Scientist: The target is a Bacillaceae toxin-antitoxin system YwqK family antitoxin, or possibly one domain of it: MEKNIFDKDYVVSKGTDFVEELWFSTHGDIVLDKPEEEGGKPFTGLVYELYNNGNLNYYANYVNGFIEGELIEFYKSGKLKAIKTLIHGQSNGQERRWHENGKKVLREIINLV

The starting antibody Fv has a heavy chain (HC) and a light chain (LC), each numbered sequentially: VH: QVQLQESGAEVMKPGASVKISCKATGYDFNSGPMEWMKQRPGGGLEYIGEIHPMFGSAYYNEKFKGKATFTADTSSNTAYMQLSSLTSEDSAVYYCARTHRSQQYWGQGTTLTVSS VL: DIELTQSPATLSVTPGDSVSLSCRASQSVGSSLHWYQQKSHEPPRLLIKYASTLLSGIPSRFSGSGSGTDFTLSINSVETEDFGMYFCGQTYGDTPTFGGGTKLEIK

Modelled complex:
């Protein structure tokens, strides 16, 4: 089955811009909805960043401050670059990649641990 | 607030490699990319590329592919740019920069002199 | 790559004069054109983003206009601290590029 990849308009309309609206905790990797010293809470929701040309860089869902599920990455041109599966913000080795011309990268090593 | 501190000036021989550092102080090193710029004497700015510290992913200007390599160390909030196979054309001031929450921050610049 | 051509290369003025600096792109960049100031021995400083949006902390005597291929930075009543280099830069393309700069100097 083909994976449903959100387009930029959907992601921007439904998601939260990381650079403008989210923070990291002082000591670690937890993403918060405001600065920790201001009582920030772990963020849950769709998150994205844009390249400086306005194209989508990536999007992912956060749950309690960590990426859970698929991280979808794009080239600066807007072409699909990678789909990576993360569990509690860490890669589980499942990854699919594409060349910028759209052809799959068949030689990537996927960690199965 | 974010402040960017670059490593000091370098004088290098042709053919060598150099690694320039850019240490961020303040919060949010992992939030958004760190950009690298070159400025030769006489003024023109060139964008070299950028690295996203959180993912280690980089974009390179085609002119600098094979010349520049970016890395980032999130435990020390430091981004690095390595320049390889140096020539006199690499003599320039190099800046790190980032945009965060509609503000832009620049390092103080690292002067690289490559002389035979 | 998108080429940016700035004119004039040098602009000699007396404090109190009003000036305009031009930036022309080789193809449309929409409004994705930004203006930078650079004084001697300092990094560039972003003045105006997206053609006309003044950054916080930049004096209101600076303004920008234009879209597509033709852009203008205006300084109303130049002050002594305004002397230095001015660059335009675009982020429309995959690779940002910069103009060659305009030097604003005291007459």
């Amino acid at each position: 089955m083909e994976k449903n990849i959100f387009d930029k308009d959907y992601v921007v309309s439904k998601g939260t811009d990381f650079v403008e609206e989210l923070w990291f905790s002082t000591h670690g990797d937890i993403v918060l909805d405001k600065p920790e010293e201001e009582g920030g809470k772990p963020f849950t929701g769709l998150v994205y960043e844009l390249y400086n040309n306005g194209n989508l860089n990536y999007y992912a869902n956060y749950v309690n401050g960590f990426i859970e599920g698929e991280l979808i990455e794009f080239y600066k041109s807007g072409k699909l670059k990678a789909i990576k599966t993360l569990i509690h913000g860490q890669s589980n080795g499942q990854e699919r990649r594409w060349h910028e011309n759209g052809k799959k990268v068949l030689r990537e090593i996927i960690n199965l641990v | 607030q974010v402040q960017l501190q670059e490593s000091g000036a370098e004088v290098m021989k042709p053919g060598a490699s150099v690694k320039i550092s850019c240490k961020a102080t303040g919060y949010d090193f992992n939030s958004g990319p760190m950009e690298w710029m070159k400025q030769r004497p006489g003024g023109g700015l060139e964008y070299i590329g950028e690295i996203h510290p959180m993912f280690g992913s980089a974009y390179y200007n085609e002119k600098f592919k094979g010349k520049a390599t970016f890395t980032a160390d999130t435990s020390s909030n430091t981004a690095y740019m390595q320049l390889s196979s140096l020539t006199s054309e690499d003599s320039a001031v190099y800046y790190c920069a980032r945009t965060h929450r509609s503000q832009q921050y620049w390092g103080q610049g690292t002067t690289l002199t490559v002389s035979s | 790559d998108i080429e940016l051509t700035q004119s004039p290369a040098t602009l000699s003025v007396t404090p109190g004069d009003s000036v305009s600096l031009s930036c022309r792109a080789s193809q449309s960049v929409g409004s994705s054109l930004h203006w930078y100031q650079q004084k001697s021995h300092e990094p560039p400083r972003l003045l105006i983003k997206y053609a006309s949006t003044l950054l916080s902390g930049i004096p209101s005597r600076f303004s920008g206009s234009g879209s597509g291929t033709d852009f203008t930075l205006s300084i109303n009543s130049v002050e002594t601290e305004d002397f230095g280099m001015y660059f335009c830069g675009q982020t429309y393309g995959d690779t940002p590029t910069f103009g060659g700069g305009t030097k604003l100097e005291i007459k």

Colleague: All structures and binding outcomes here are predictions from modeled interfaces, not measurements.

Scientist: The first trial is HC S57D, in CDR-H2, where serine only grazes target K81. What happens?

Colleague: It ranks far lower, with no reliable pose, so serine stays. Aspartate might seem to suit a lysine, but nearby target E73 could repel it.

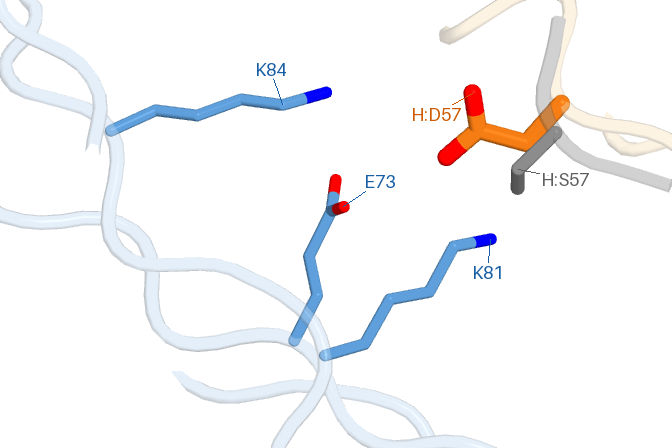
HC S57D near target E73, K81 and K84, with the old side chain gray, the new one orange and target residues blue. Here and below, any dashes link polar atoms that lie close in one sampled model; the description keeps to bonds found in a majority of the models.

Scientist: What about HC M54R? That CDR-H2 methionine rests against target F24.

Colleague: The ranking hardly moves, and methionine stays. Arginine keeps the F24 contact and hydrogen-bonds to target Y62, perhaps just offsetting the cost of bringing a charge into the interface.

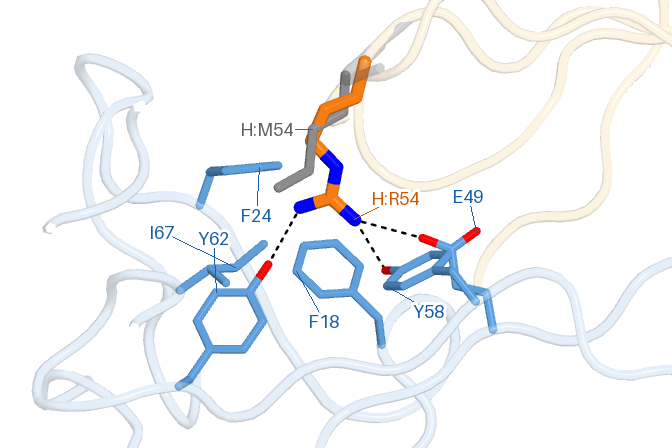
HC M54R with target F24, Y58 and Y62.

Scientist: In CDR-L3, LC T91 lies against target N52 and hydrogen-bonds to its backbone. How does T91V fare?

Colleague: It scores below the best design so far. Valine still touches N52 but has no hydroxyl, and losing that bond probably explains the drop.

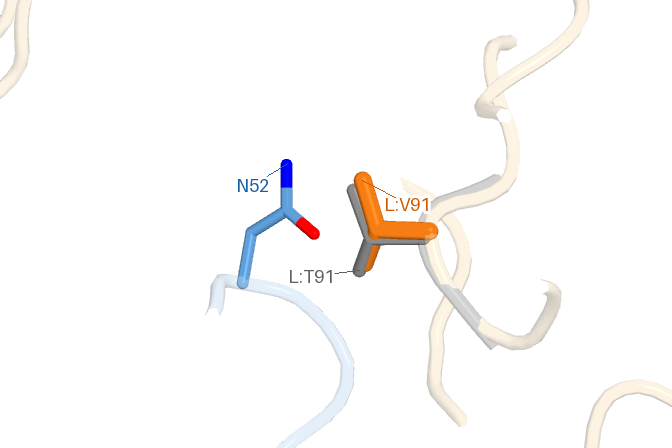
LC T91V beside target N52.

Scientist: Next is HC S31V, in CDR-H1, where serine contacts target F18.

Colleague: That is predicted to boost binding greatly, and it becomes the best design so far. Valine nestles against target F18, V19 and F24, a greasy patch that likely suits it better than a small polar residue. HC E50 also gains a hydrogen bond to target N52.

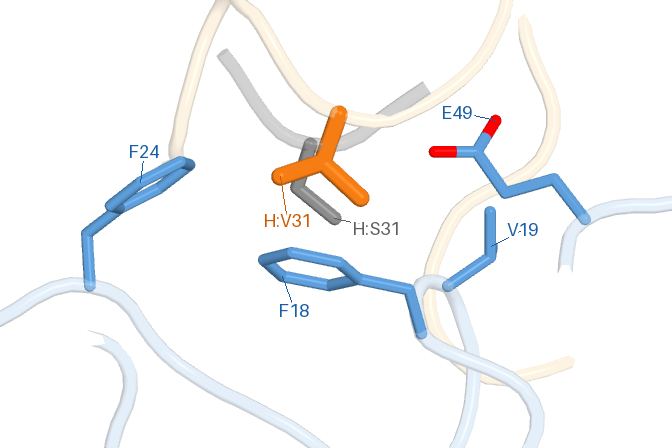
HC S31V with target F18, V19 and F24.

Scientist: Suppose HC D28I comes with HC V31S. The CDR-H1 aspartate touches target F24 and bonds to its backbone, while valine fills that patch.

Colleague: The pair is strongly disfavored by the calculation and yields no dependable pose. Giving up valine presumably hurts, but the starting design docks with serine there, so replacing the aspartate probably matters too.

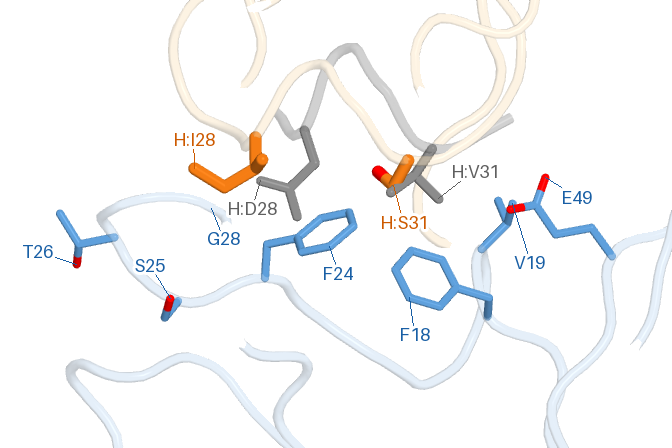
HC D28I and V31S near target F18, V19 and F24.

Scientist: And LC G93M? This CDR-L3 glycine just brushes target N53.

Colleague: It scores about level and is not kept. Methionine barely reaches N53 either, suggesting that it has little to pack against. The bond from HC E50 to target N52 disappears.

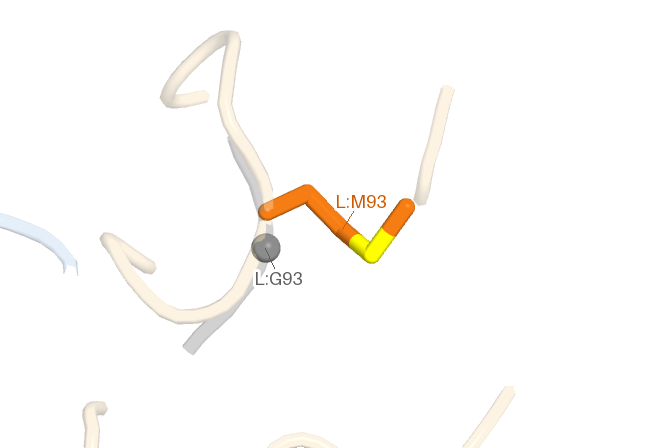
LC G93M, with no target residue close enough to draw.

Scientist: HC G32, in CDR-H1, hydrogen-bonds through its backbone to target E49. What does G32Y do?

Colleague: It is predicted to diminish binding sharply, and no convincing pose emerges. With the backbone so close to the target, there may be no room for a ring.

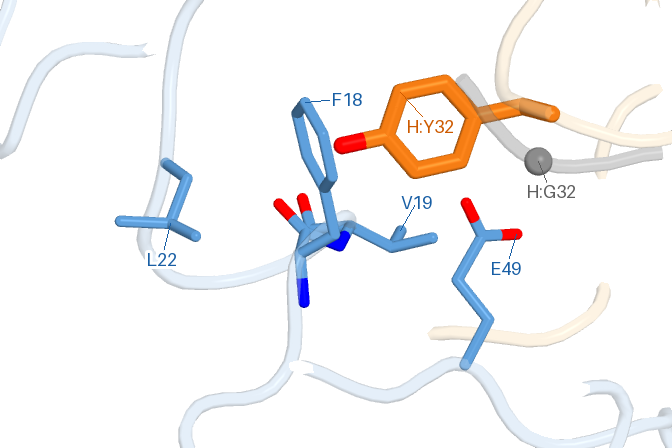
HC G32Y, overlaid on the earlier design's pose, with target F18, V19, L22 and E49.

Scientist: Now take HC D28N with HC V31S, again changing the aspartate at target F24 and the valine against F18, V19 and F24.

Colleague: This ranks far below the best design so far, without a reliable pose. Asparagine preserves aspartate's shape, so the charge may matter, though losing valine clouds the comparison.

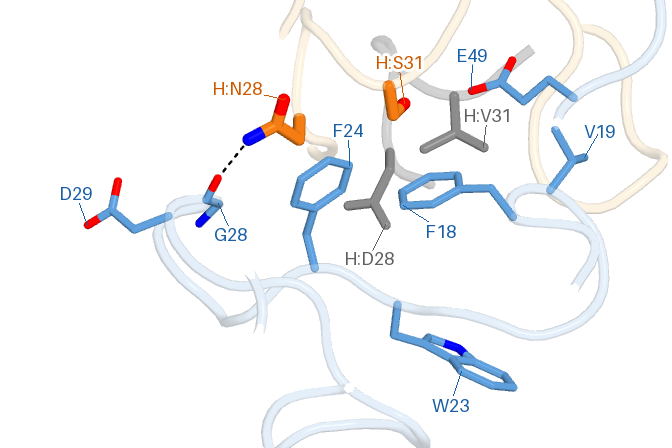
HC D28N and V31S near target F18, V19 and F24.

Scientist: How about HC V31K with HC F55Y? Valine covers the same patch, and the CDR-H2 phenylalanine leans on target Y58 and L71.

Colleague: Together they score much lower, and the pose is uncertain. Both add polarity at hydrophobic contacts, a plausible cause, but their effects cannot be separated.

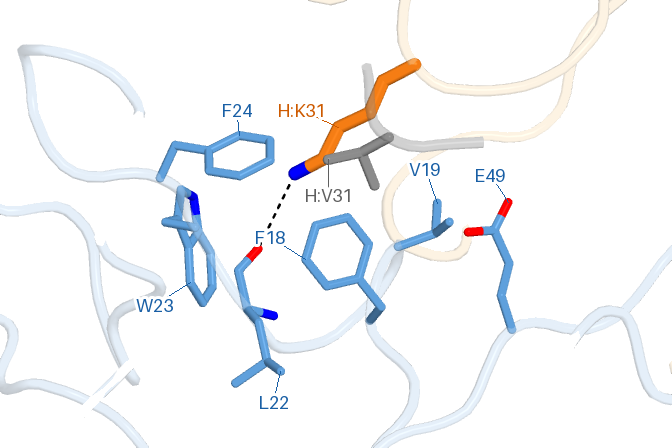
HC V31K among target F18, V19 and F24.

Scientist: LC T91Q replaces the threonine bonded to the backbone of target N52. What is the result?

Colleague: The calculation disfavors it. Like valine, glutamine touches N52 without making the bond. Polarity alone seems insufficient, and threonine's short reach probably places its hydroxyl well.

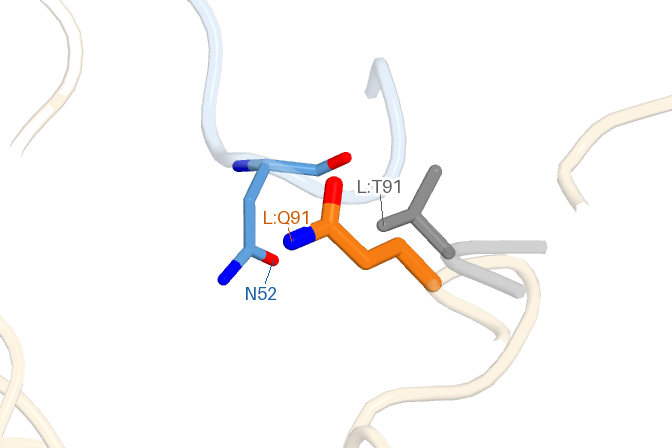
LC T91Q beside target N52.

Scientist: In CDR-H3, HC R101 bonds to the backbone of target V19, E20 and L22, and lies against E20 and W23. What about R101Y?

Colleague: Predicted binding falls steeply, with no trustworthy pose. Arginine can donate hydrogen bonds to several backbone carbonyls at the end of this helix, which tyrosine is unlikely to match.

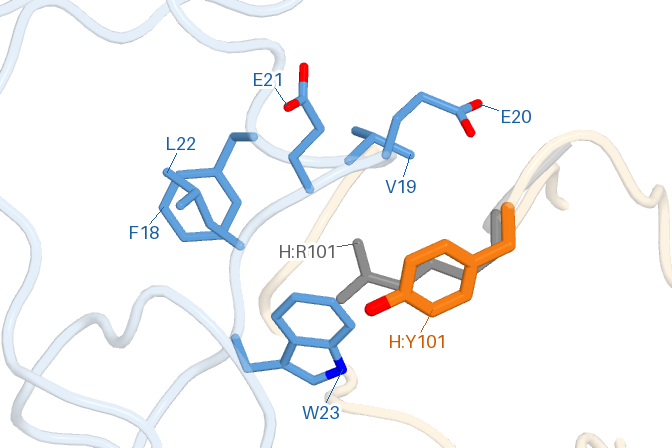
HC R101Y with target V19, E20, L22 and W23.

Scientist: HC M54R comes up again, now with HC V31 present. Here the methionine only skims target Y58.

Colleague: It ranks higher and is carried forward. Arginine contacts target F24 and bonds to Y62, although HC E35 loses its bond to target N52. Methionine no longer packs against F24 in this background, so replacing it may sacrifice less than before.

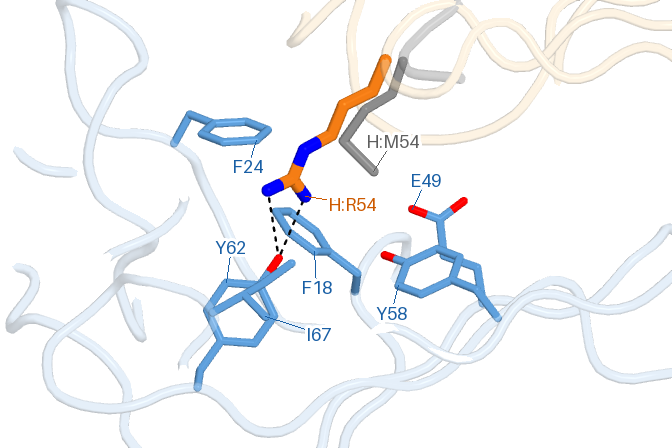
HC M54R with target F24, Y58 and Y62.

Scientist: Then HC P33F with HC A58T? The CDR-H1 proline grazes target E49, and the CDR-H2 alanine makes no consistent contact.

Colleague: The pair scores above the best design so far, and both mutations are kept. Phenylalanine settles against target Y51 and N57, while threonine has no steady partner. Framework HC Y47 switches its hydrogen bond from target K76 to N52, and HC E50 packs against K76. The new aromatic contact is a plausible reason, but neither mutation is tested alone.

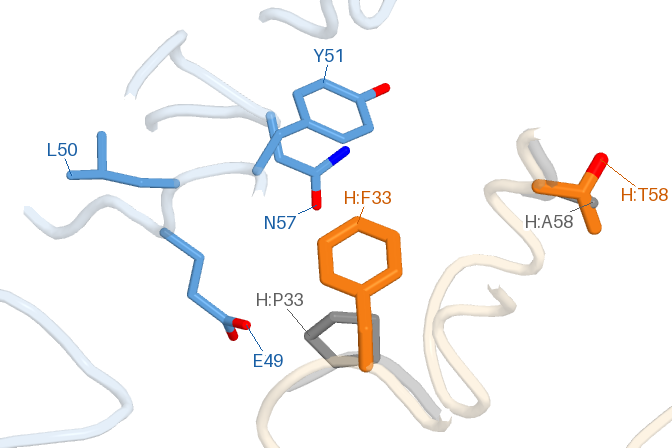
HC P33F and A58T, with target E49, Y51 and N57.

Scientist: What does HC V31I do at valine's contacts with target F18, V19 and F24?

Colleague: Predicted binding is essentially unchanged, so valine stays. Isoleucine touches the same residues, and its extra carbon apparently adds little.

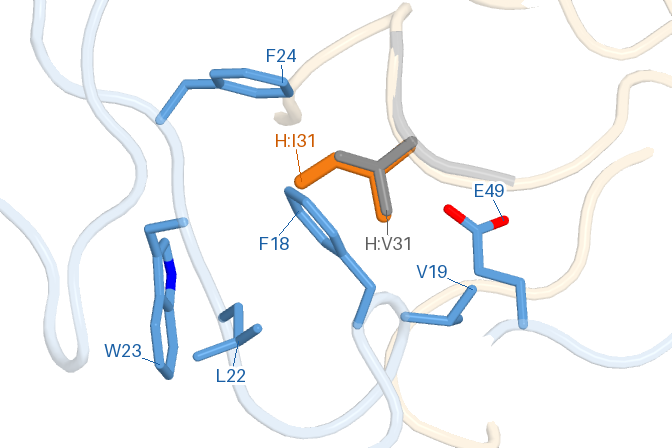
HC V31I with target F18, V19 and F24.

Scientist: Consider HC F55W with LC P96Y. Phenylalanine sits on target Y58 and L71, and the CDR-L3 proline scarcely reaches target N52 and K76.

Colleague: The combination ranks lower. Tryptophan adds target I67, while tyrosine packs against N52 and K76 and bonds to K76 and the target N53 backbone. HC Y47 and LC D94 also gain K76 contacts. However, HC Y47 and E50 lose their bonds to N52, and E50 loses its K76 packing. That disruption may outweigh the gains, though neither mutation can be singled out.

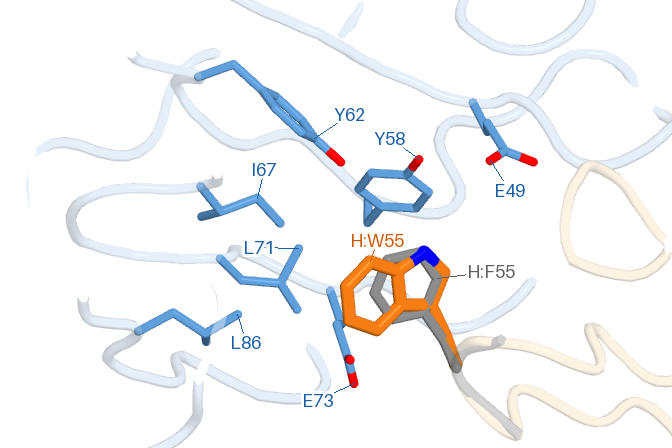
HC F55W with target Y58, I67 and L71.

Scientist: And HC G32E with HC E50D? Glycine's backbone bonds to target E49, while the CDR-H2 glutamate bonds to target N52 and forms a salt bridge with K76.

Colleague: They are heavily disfavored, leaving no credible pose. Glutamate at HC 32 could crowd and repel E49, and aspartate at HC 50 may fall short of its partners. Either could be responsible.

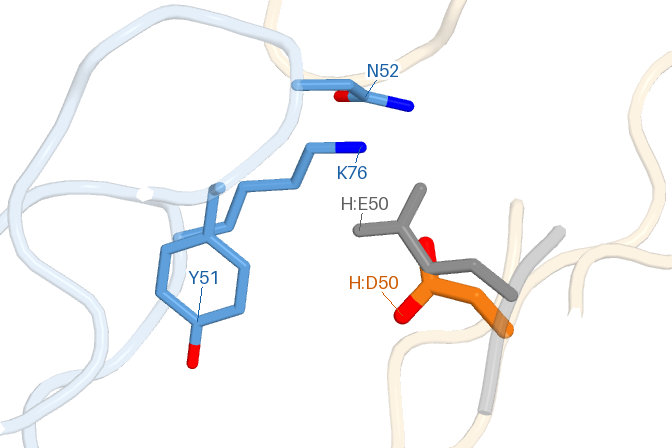
HC E50D near target Y51, N52 and K76.

Scientist: LC D94, in CDR-L3, bonds to target N53 and, through its backbone, to K76. How does D94E compare?

Colleague: It scores about the same, and aspartate stays. Glutamate keeps the backbone bond but trades the N53 bond for packing against target K76 and S77, near the like charge of target E100. These changes may cancel.

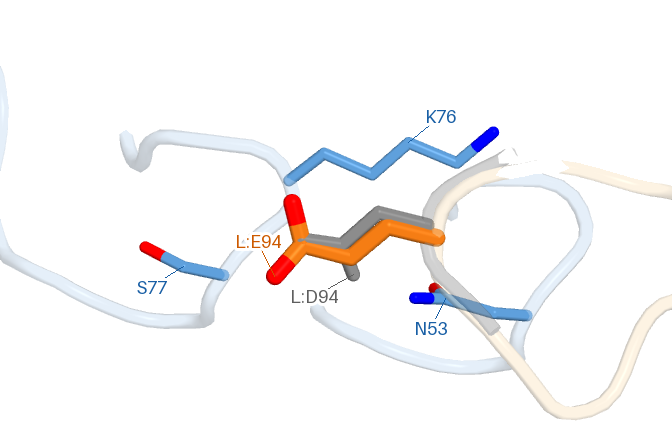
LC D94E with target N53, K76 and S77.

Scientist: Which design is best overall?

Colleague: The one carrying HC S31V, P33F, M54R and A58T, which ranks far above the start and has a confidently predicted interface: VH: QVQLQESGAEVMKPGASVKISCKATGYDFNVGFMEWMKQRPGGGLEYIGEIHPRFGSTYYNEKFKGKATFTADTSSNTAYMQLSSLTSEDSAVYYCARTHRSQQYWGQGTTLTVSS VL: DIELTQSPATLSVTPGDSVSLSCRASQSVGSSLHWYQQKSHEPPRLLIKYASTLLSGIPSRFSGSGSGTDFTLSINSVETEDFGMYFCGQTYGDTPTFGGGTKLEIK

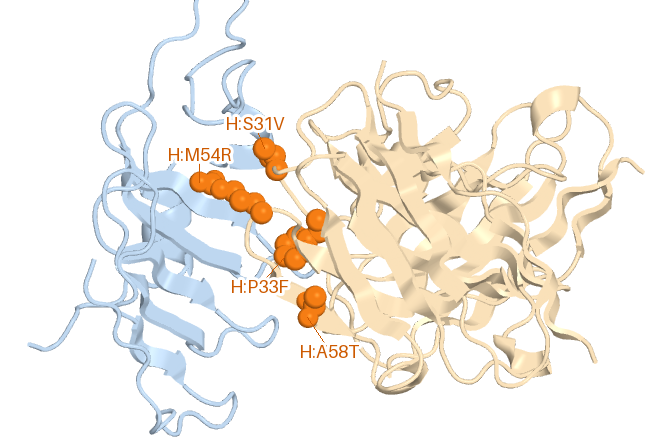
The final complex, with the target pale blue, the binder pale orange and side chains that differ from the start as orange spheres.

Scientist: So what does this target want from a binder?

Colleague: The predictions favor valine or isoleucine at HC 31 against target F18, V19 and F24, and arginine at HC 101 against the V19, E20 and L22 backbone. With HC V31 present, they favor arginine at HC 54, reaching target F24 and Y62. Phenylalanine at HC 55 covers target Y58 and L71, and another at HC 33, favored together with HC T58, meets target Y51 and N57.

They also favor preserving the polar network: HC E35, Y47 and E50 and LC T91 around target N52, the HC E50 salt bridge to target K76, and glycine at HC 32 beside target E49. HC D28 appears worth keeping, while LC 93 and 94 tolerate the changes tried. They argue against aspartate at HC 57, bulk at HC 32, losing the LC 91 hydroxyl or the HC 101 arginine, and adding large rings at the expense of bonds to target N52.